User: How does a small protein grip a site that mixes greasy side chains, positive charges and exposed backbone? The target is a bacterial SRPBCC family protein, and the binder is a 65-residue minibinder.

Target: MDVDVSLEAPCPAGELFVWVEDLSRYPQWLELVPRAAPAPAVEHDPGPAWTVDLRARLGPLARSKRLRMVRTVHDPPGVATAVAGAGGGVARFERLEHDGREHSDWILQAEVKARGDHASQLTMYLHYSGELFGPVVERLLADAIARSRPRLLGLVSG

Starting binder: NLSPRAMIRRMFRRLIARVFGPEEGDDWALYDRNGNEVAEEDISAEDQAEVIRFLLRELREAAQQ

Here is the predicted structure of the unmutated complex.
Amino acid sequence: MDVDVSLEAPCPAGELFVWVEDLSRYPQWLELVPRAAPAPAVEHDPGPAWTVDLRARLGPLARSKRLRMVRTVHDPPGVATAVAGAGGGVARFERLEHDGREHSDWILQAEVKARGDHASQLTMYLHYSGELFGPVVERLLADAIARSRPRLLGLVSG
Amino acid sequence: NLSPRAMIRRMFRRLIARVFGPEEGDDWALYDRNGNEVAEEDISAEDQAEVIRFLLRELREAAQQ
Repeated sequence: MDVDVSLEAPCPAGELFVWVEDLSRYPQWLELVPRAAPAPAVEHDPGPAWTVDLRARLGPLARSKRLRMVRTVHDPPGVATAVAGAGGGVARFERLEHDGREHSDWILQAEVKARGDHASQLTMYLHYSGELFGPVVERLLADAIARSRPRLLGLVSG
Repeated sequence: NLSPRAMIRRMFRRLIARVFGPEEGDDWALYDRNGNEVAEEDISAEDQAEVIRFLLRELREAAQQ
């Protein structure tokens, strides 16, 4: 299962990237992630870790899943982000539990691209490797990401 | 002879399992309208019926795409 949603923001890529490079900031704008708190480091983690709640609305209720996620890619936009060609910032977070159990894979990735000196585009990718009835889950997750757009735009504007 | 409430609860469980599956056992939680964690047995039949209608609509739309 793979979901992507893109949005444009009236700010430089570096300013947009601040809001997506650190999972601790996601609860301020992304409905999908109502909680993300730093987690203790574990040997061989490729980066910092968070305990994350992934939440989907189900009419009057919501259903959440708790995950341990590690930042596996942290490639900020260059010093001249608007000029560094097609290059942009990437932050990727991957599930890594360290509990001895088998788990499905979850990947959350934010990619930011410059659209000139004063605009940028965010693309959010979500990957899930489980063999479930994915079309409904994909729709629920894509809708949750899309509904978060106004809040993110408000934060980068002010 | 299941009561109407017991039939709603049975359908609720089946639809949740069909959409989300039994991924990693007990790694998930339910939340009410106020954002409070709630046990399945404490959910009203009315709210379960609303979730049933919601999931059936989503399943129908997914089948049409």

Advisor: It has to cover nonpolar surface while finding partners for the polar groups it takes out of water. All structures and binding effects here are computed, not measured. Each step modifies the incumbent, the best design so far.

User: Do Arg18Trp, Val19Leu and Phe54Gln leave binding intact?

Advisor: No, they greatly impair predicted binding, so the starting design stays. In the binder's second helix, Phe54 lies against target Leu58, Gly59 and Leu140; glutamine keeps only Gly59, hydrogen bonding to its backbone. In the first helix, Trp18 settles on target Phe133, but Leu19 loses target Val136. Lost nonpolar cover is a plausible cause, though no edit is isolated.

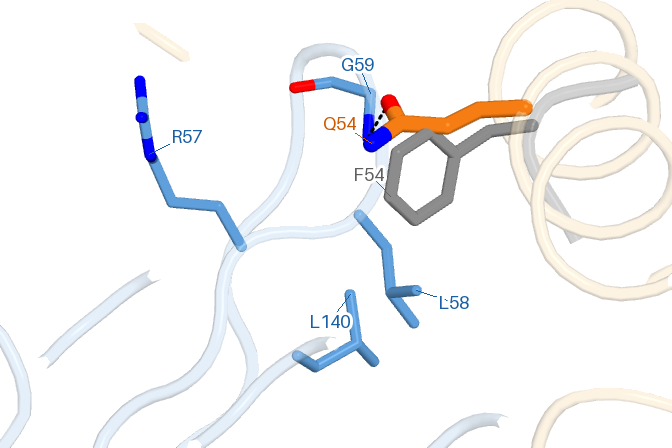
Phe54Gln, old side chain gray and new orange, with target Arg57, Leu58, Gly59 and Leu140 in blue. Dashes in these pictures mark polar contacts in a single prediction; the discussion ignores those that don't recur across predictions.

User: With Asp32Glu, Arg33Lys and Glu50Asn, would the complex be more or less stable?

Advisor: Less stable, as modelled, and the edits are dropped. The binder loop loses the backbone hydrogen bond from position 33 to target Pro60, and binder Asp27 loses its salt bridge to target Arg95. Contacts at binder positions 32 and 50 hardly change. Even edits that conserve charge may shift a loop's backbone.

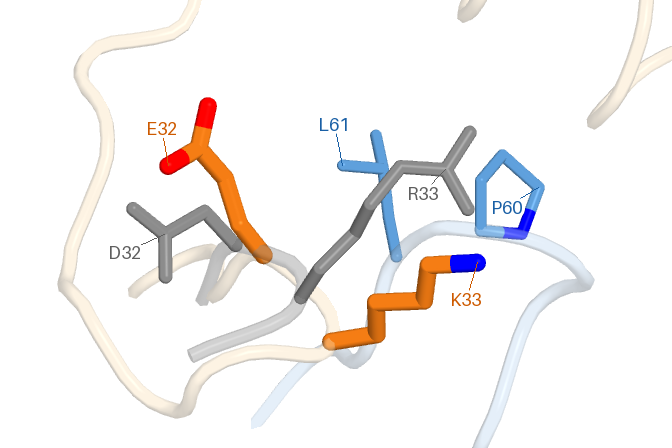
Arg33Lys and Asp32Glu beside target Pro60 and Leu61.

User: What do Trp28Glu and Tyr31Phe do to affinity?

Advisor: Nothing meaningful; predicted affinity holds steady and the incumbent stays. Both sit on the binder's strand. Trp28 rests along target Arg63, Ser64 and Lys65, whereas Glu28 forms salt bridges with the two basic residues. Phe31 keeps the backbone bond to target Ala62 and contact with Arg55. Elsewhere, binder Phe20 leaves target Leu58, so gains and losses may cancel.

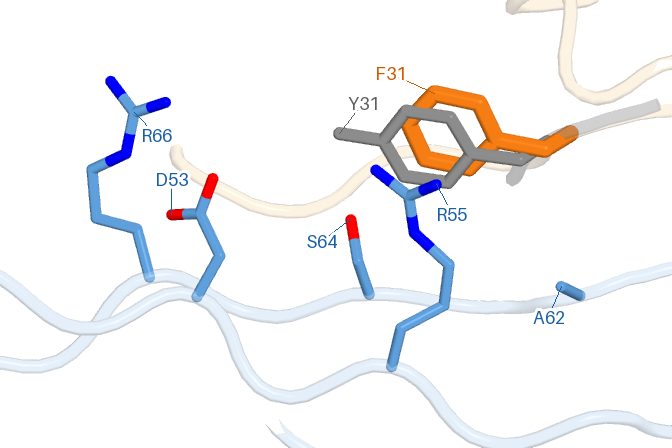
Tyr31Phe among target Arg55, Ala62 and Ser64.

User: How do Glu24Trp and Ala29Trp alter the interaction?

Advisor: The predicted interaction is diminished, so neither is kept. Binder loop residue Glu24 forms salt bridges with target Lys65 and Arg95 and hydrogen bonds with Arg101 and Ser104. Tryptophan trades these for packing against target Arg63. On the strand, Trp29 retains its backbone bond to target Ser64 and adds contact with Lys65 and Arg66, apparently without making up the difference.

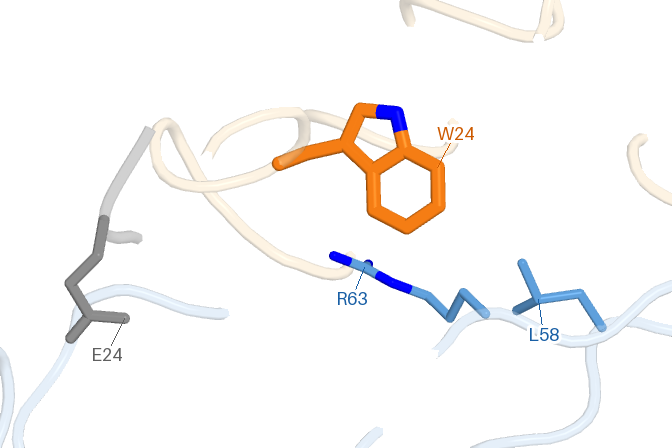
Glu24Trp near target Leu58 and Arg63, with the old binder laid onto the new pose.

User: What is your best estimate for Trp28Glu with Gln48Met: do they strengthen, weaken or preserve binding?

Advisor: They strengthen it, by this estimate, and both enter the incumbent. Glu28 again replaces aromatic packing with salt bridges to target Arg63 and Lys65, a sensible match for a basic strand. Position 48, in the binder's second helix, has no lasting target contact before or after. Since Glu28 brings no net gain alongside Phe31, the credit belongs to the pair.

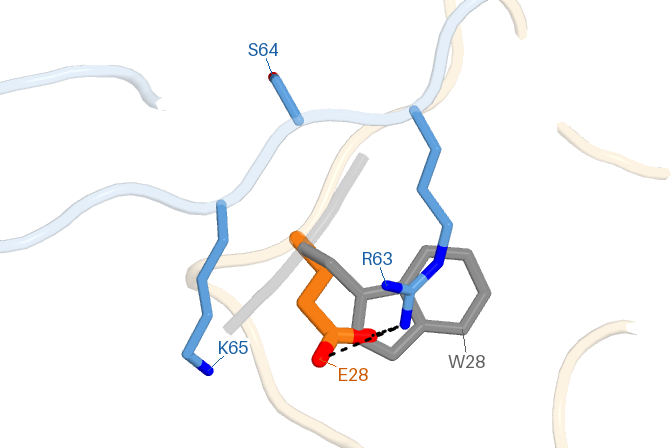
Trp28Glu beside target Arg63, Ser64 and Lys65.

User: If we make Leu55Pro and Leu59Met, do we lose affinity?

Advisor: Yes, predicted affinity falls sharply, and both are discarded. Met59 touches target Phe133 and Val136 as leucine does, and binder position 55 only grazes the target either way. However, binder Val19 loses target Phe133 and Val136, and binder Phe20 loses target Val137. Proline lacks the backbone NH a helix uses, so it may distort the second helix and displace the first.

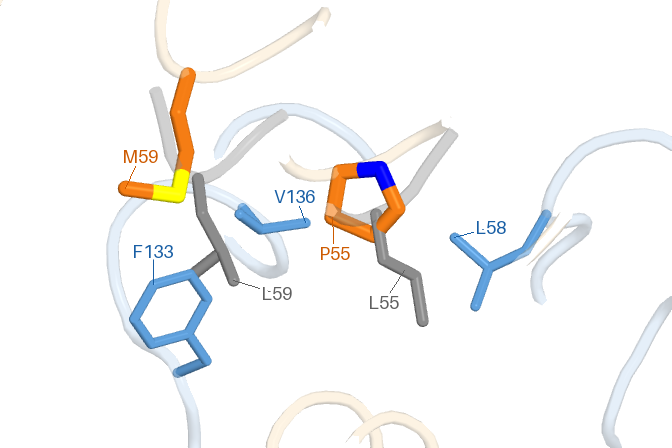
Leu59Met and Leu55Pro near target Leu58, Phe133 and Val136, with the old binder laid onto the new pose.

User: Does binding survive Glu23Ile and Leu59Phe?

Advisor: Yes, essentially untouched in the prediction, so the incumbent stands. In the binder loop, Ile23 leans on target Arg63, which glutamate only brushes. Phe59 covers the same target residues as leucine, Phe133 and Val136. Binder Gly21 and Pro22 gain backbone hydrogen bonds to target Arg63, but extra contacts need not make a better design.

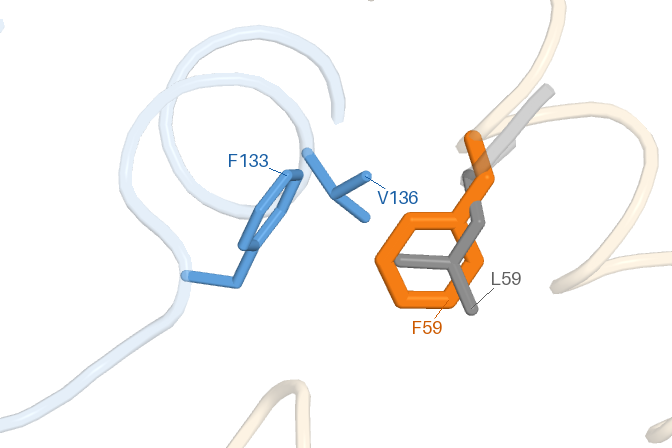
Leu59Phe against target Phe133 and Val136.

User: Would Phe54Leu and Glu61Lys make the complex more or less stable?

Advisor: About equally stable, as computed, and neither is adopted. Leu54 only skims target Leu58 and Gly59 and no longer reaches Leu140. Farther along that helix, Lys61 gives up the salt bridge to target Arg139, while binder Ala62 gains target Phe133. The contacts do not readily explain this tolerance, though leucine, unlike the earlier glutamine, keeps position 54 nonpolar.

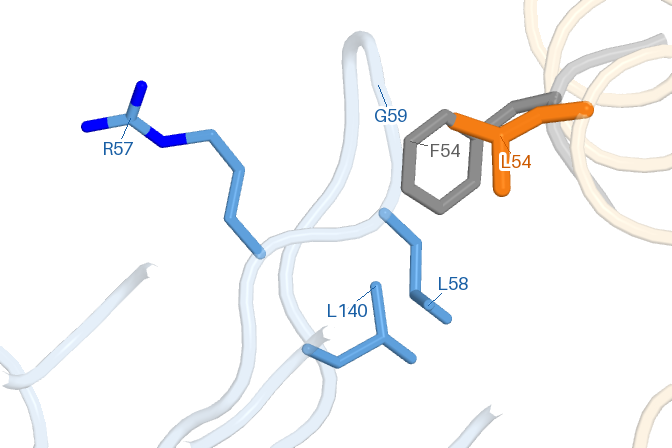
Phe54Leu with target Arg57, Leu58, Gly59 and Leu140.

User: What happens to affinity with Glu23Ile, Val51Ser and Leu59Phe?

Advisor: It is expected to hold steady, leaving the incumbent in place. Ile23 and Phe59 repeat their earlier contacts. Val51, in the second helix, nestles against target Leu58, Pro60 and Leu61; serine keeps only Leu58 but hydrogen bonds to its backbone. As the other two edits are neutral together, that bond may offset the lost packing.

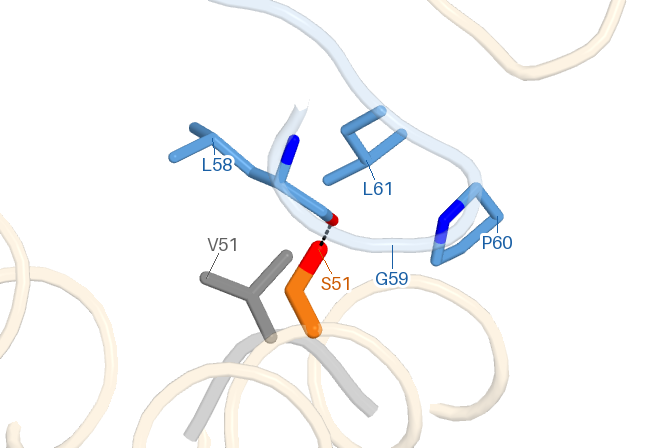
Val51Ser beside target Leu58, Gly59, Pro60 and Leu61.

User: State how Glu23Ile, Tyr31Val and Leu59Phe alter the interaction.

Advisor: The modelled interaction is enhanced, and all three join the incumbent. Val31 keeps tyrosine's contacts with target Arg55 and Ser64 and its backbone bond to Ala62, and also packs against Ala62. Ile23 only brushes target Arg63, Phe59 stays on target Phe133 and Val136, and binder Arg33 lets go of target Pro60. The other two edits are neutral without it, so Tyr31Val makes the difference in this background. Valine's branched side chain favors strand geometry, which may steady the pairing better than tyrosine or phenylalanine.

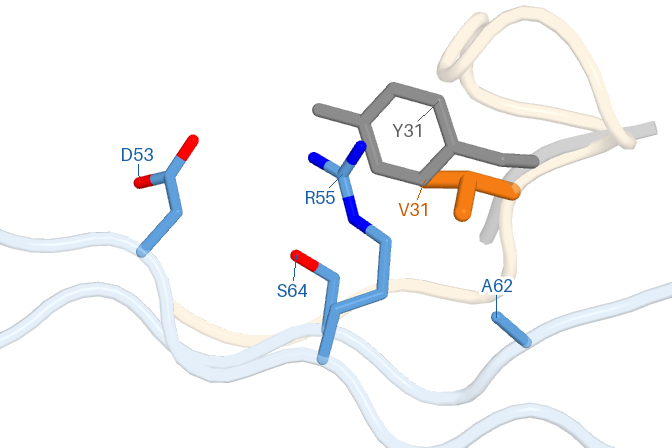
Tyr31Val among target Asp53, Arg55, Ala62 and Ser64.

User: Would you expect Ala17Asp, Arg18Lys and Val51Ser to strengthen, weaken or preserve binding?

Advisor: Preserve it, by this estimate, and none is carried forward. In the binder's first helix, position 17 stays off the target, while Lys18 rests more fully on target Phe133 than arginine does. Ser51 again exchanges nonpolar packing for a hydrogen bond to the backbone of target Leu58, seemingly an even trade.

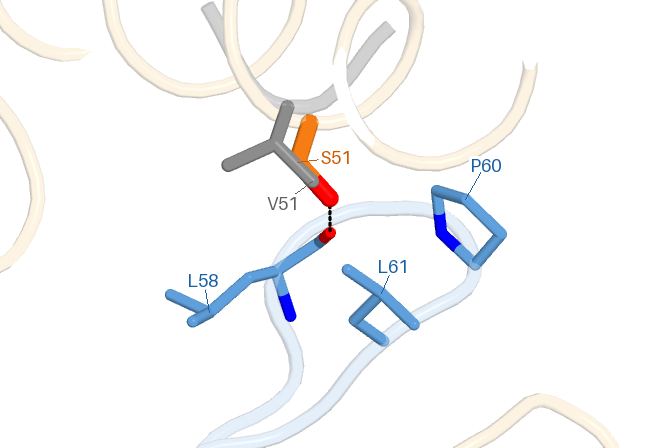
Val51Ser near target Leu58, Pro60 and Leu61.

User: Do Ile16Ser and Leu30Tyr cost us affinity?

Advisor: No, predicted affinity is kept, as is the incumbent. Ile16, in the first helix, only grazes target Leu58 and Arg63, whereas serine hydrogen bonds to Arg63. On the strand, Tyr30 keeps leucine's contact with target Arg63 and also reaches Leu58. Binder Val31 loses target Ser64, and the rearrangement yields no clear benefit.

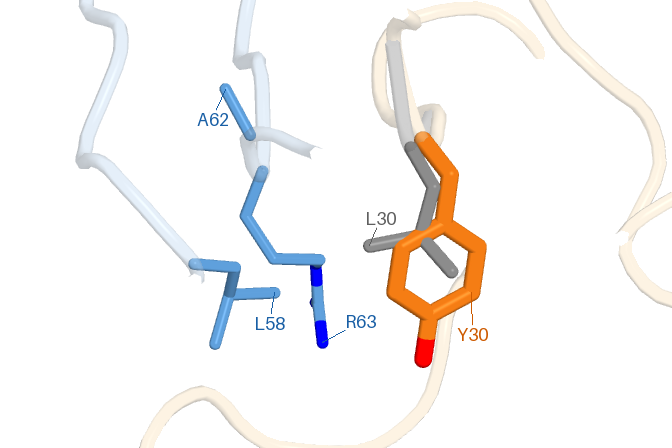
Leu30Tyr with target Leu58, Ala62 and Arg63.

User: Is binding left intact by Ile16Ser with Ile43Leu?

Advisor: No, the pair impairs predicted binding and is set aside. Here Ser16 scarcely reaches target Arg63. Binder loop residue 43 touches target Leu61 as either isomer, while binder Glu28 loses its packing against target Lys65. These small shifts do not clearly explain the result: Leu43 may fit less well, or Ser16 may carry a cost that Tyr30 masks in the previous step.

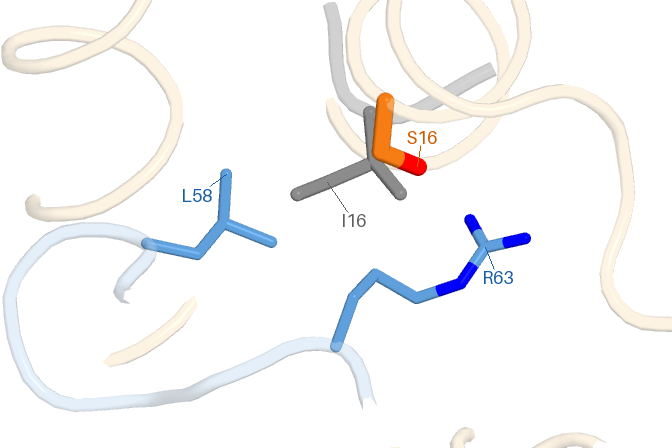
Ile16Ser near target Leu58 and Arg63.

User: If Met7Arg and Val51Ser go in, is the complex more or less stable?

Advisor: About equally stable in the prediction, so nothing changes hands. Position 7, in the binder's first helix, makes no sustained target contact with either side chain. Ser51 gives up target Pro60 and Leu61 but touches Leu58 and bonds to its backbone, again suggesting that this target loop accepts a small polar partner.

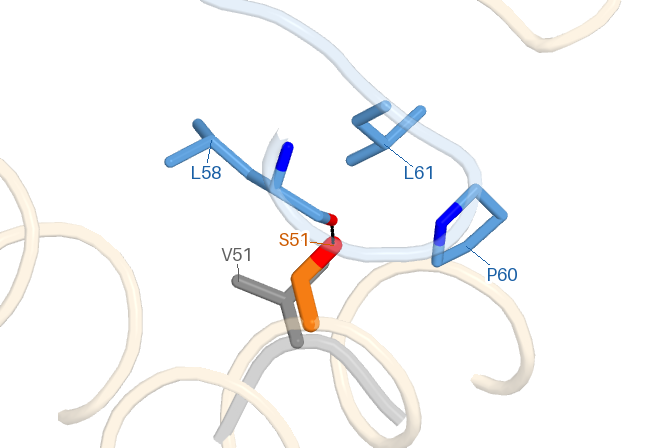
Val51Ser alongside target Leu58, Pro60 and Leu61.

User: How does affinity respond to Glu24Arg and Val51Ser?

Advisor: Computed affinity holds steady, and the incumbent remains. Ser51 makes its usual swap of packing for a bond to target Leu58. Binder Glu24, well connected in the starting design, has no steady partner in this incumbent, and arginine merely brushes target Glu131. That may be why reversing its charge is tolerated.

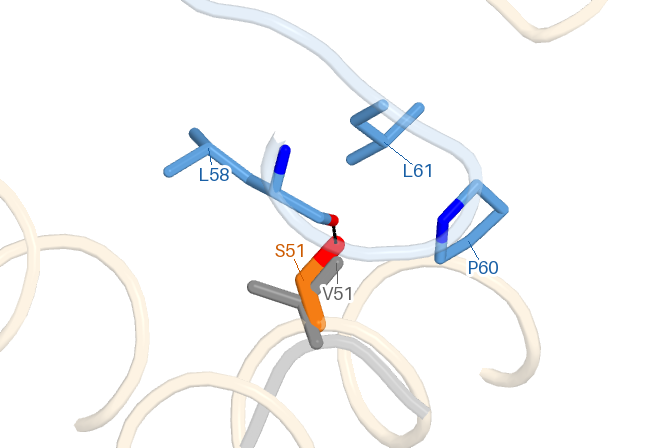
Val51Ser with target Leu58, Pro60 and Leu61.

User: By your estimate, do Ile16Ser and Glu58Leu strengthen, weaken or preserve binding?

Advisor: They are predicted to weaken it and are not kept. Binder Glu58, in the second helix, lies on target Val136 and Leu140 and forms a salt bridge with Arg139, though it is near the like-charged Asp143. Leucine keeps the packing but removes both charge interactions, while Ser16 only skims target Arg63. The bridge may be worth more than the repulsion costs, but Ser16 could share the blame.

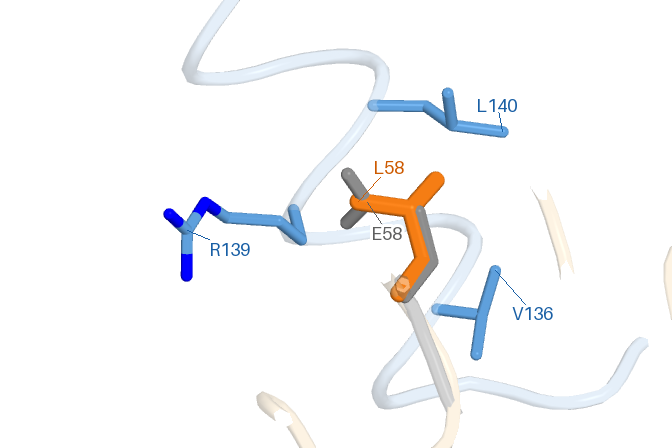
Glu58Leu beside target Val136, Arg139 and Leu140.

User: Which design is best overall?

Advisor: The incumbent carrying Glu23Ile, Trp28Glu, Tyr31Val, Gln48Met and Leu59Phe. It is predicted to bind better than the start, with a confidently modelled interface.

Final binder: NLSPRAMIRRMFRRLIARVFGPIEGDDEALVDRNGNEVAEEDISAEDMAEVIRFLLREFREAAQQ

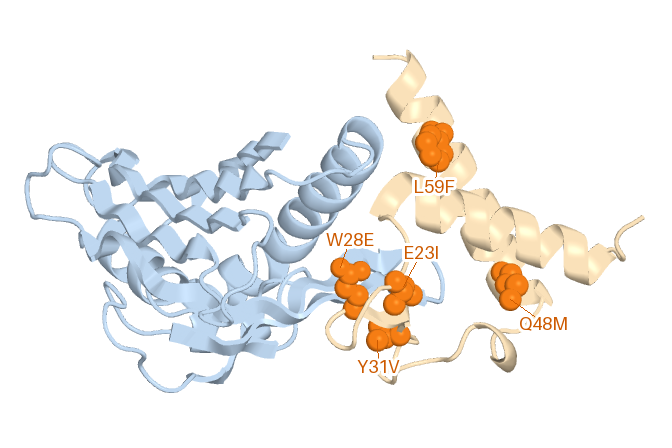
The final complex, target pale blue and binder pale orange, with side chains that differ from the start as orange spheres.

User: What does this target want from a binder?

Advisor: The predictions favor backbone pairing, with binder Asp27, Ala29 and Val31 bonding to target Arg66, Ser64 and Ala62 respectively. Valine at binder position 31 has the clearest support. Glutamate at 28 complements target Arg63 and Lys65, though its gain appears only together with Met48.

They also favor nonpolar cover beside that strand. Binder Phe12, Phe20, Ile43, Val51 and Phe54 surround the target loop from Leu58 to Leu61, while binder Val19 and Phe59 meet the target patch around Val136. Binder Glu58 supplies an acid for target Arg139. There is some latitude: binder position 51 accepts serine, and leucine at 54 is tolerated together with lysine at 61.

The warnings come from combined edits, so each is tentative. The predictions most disfavor the designs with proline inside the second helix or glutamine at 54. They also argue against tryptophans at both 24 and 29, disturbing the loop at 32 and 33, and pairing serine at 16 with leucine at 43 or 58.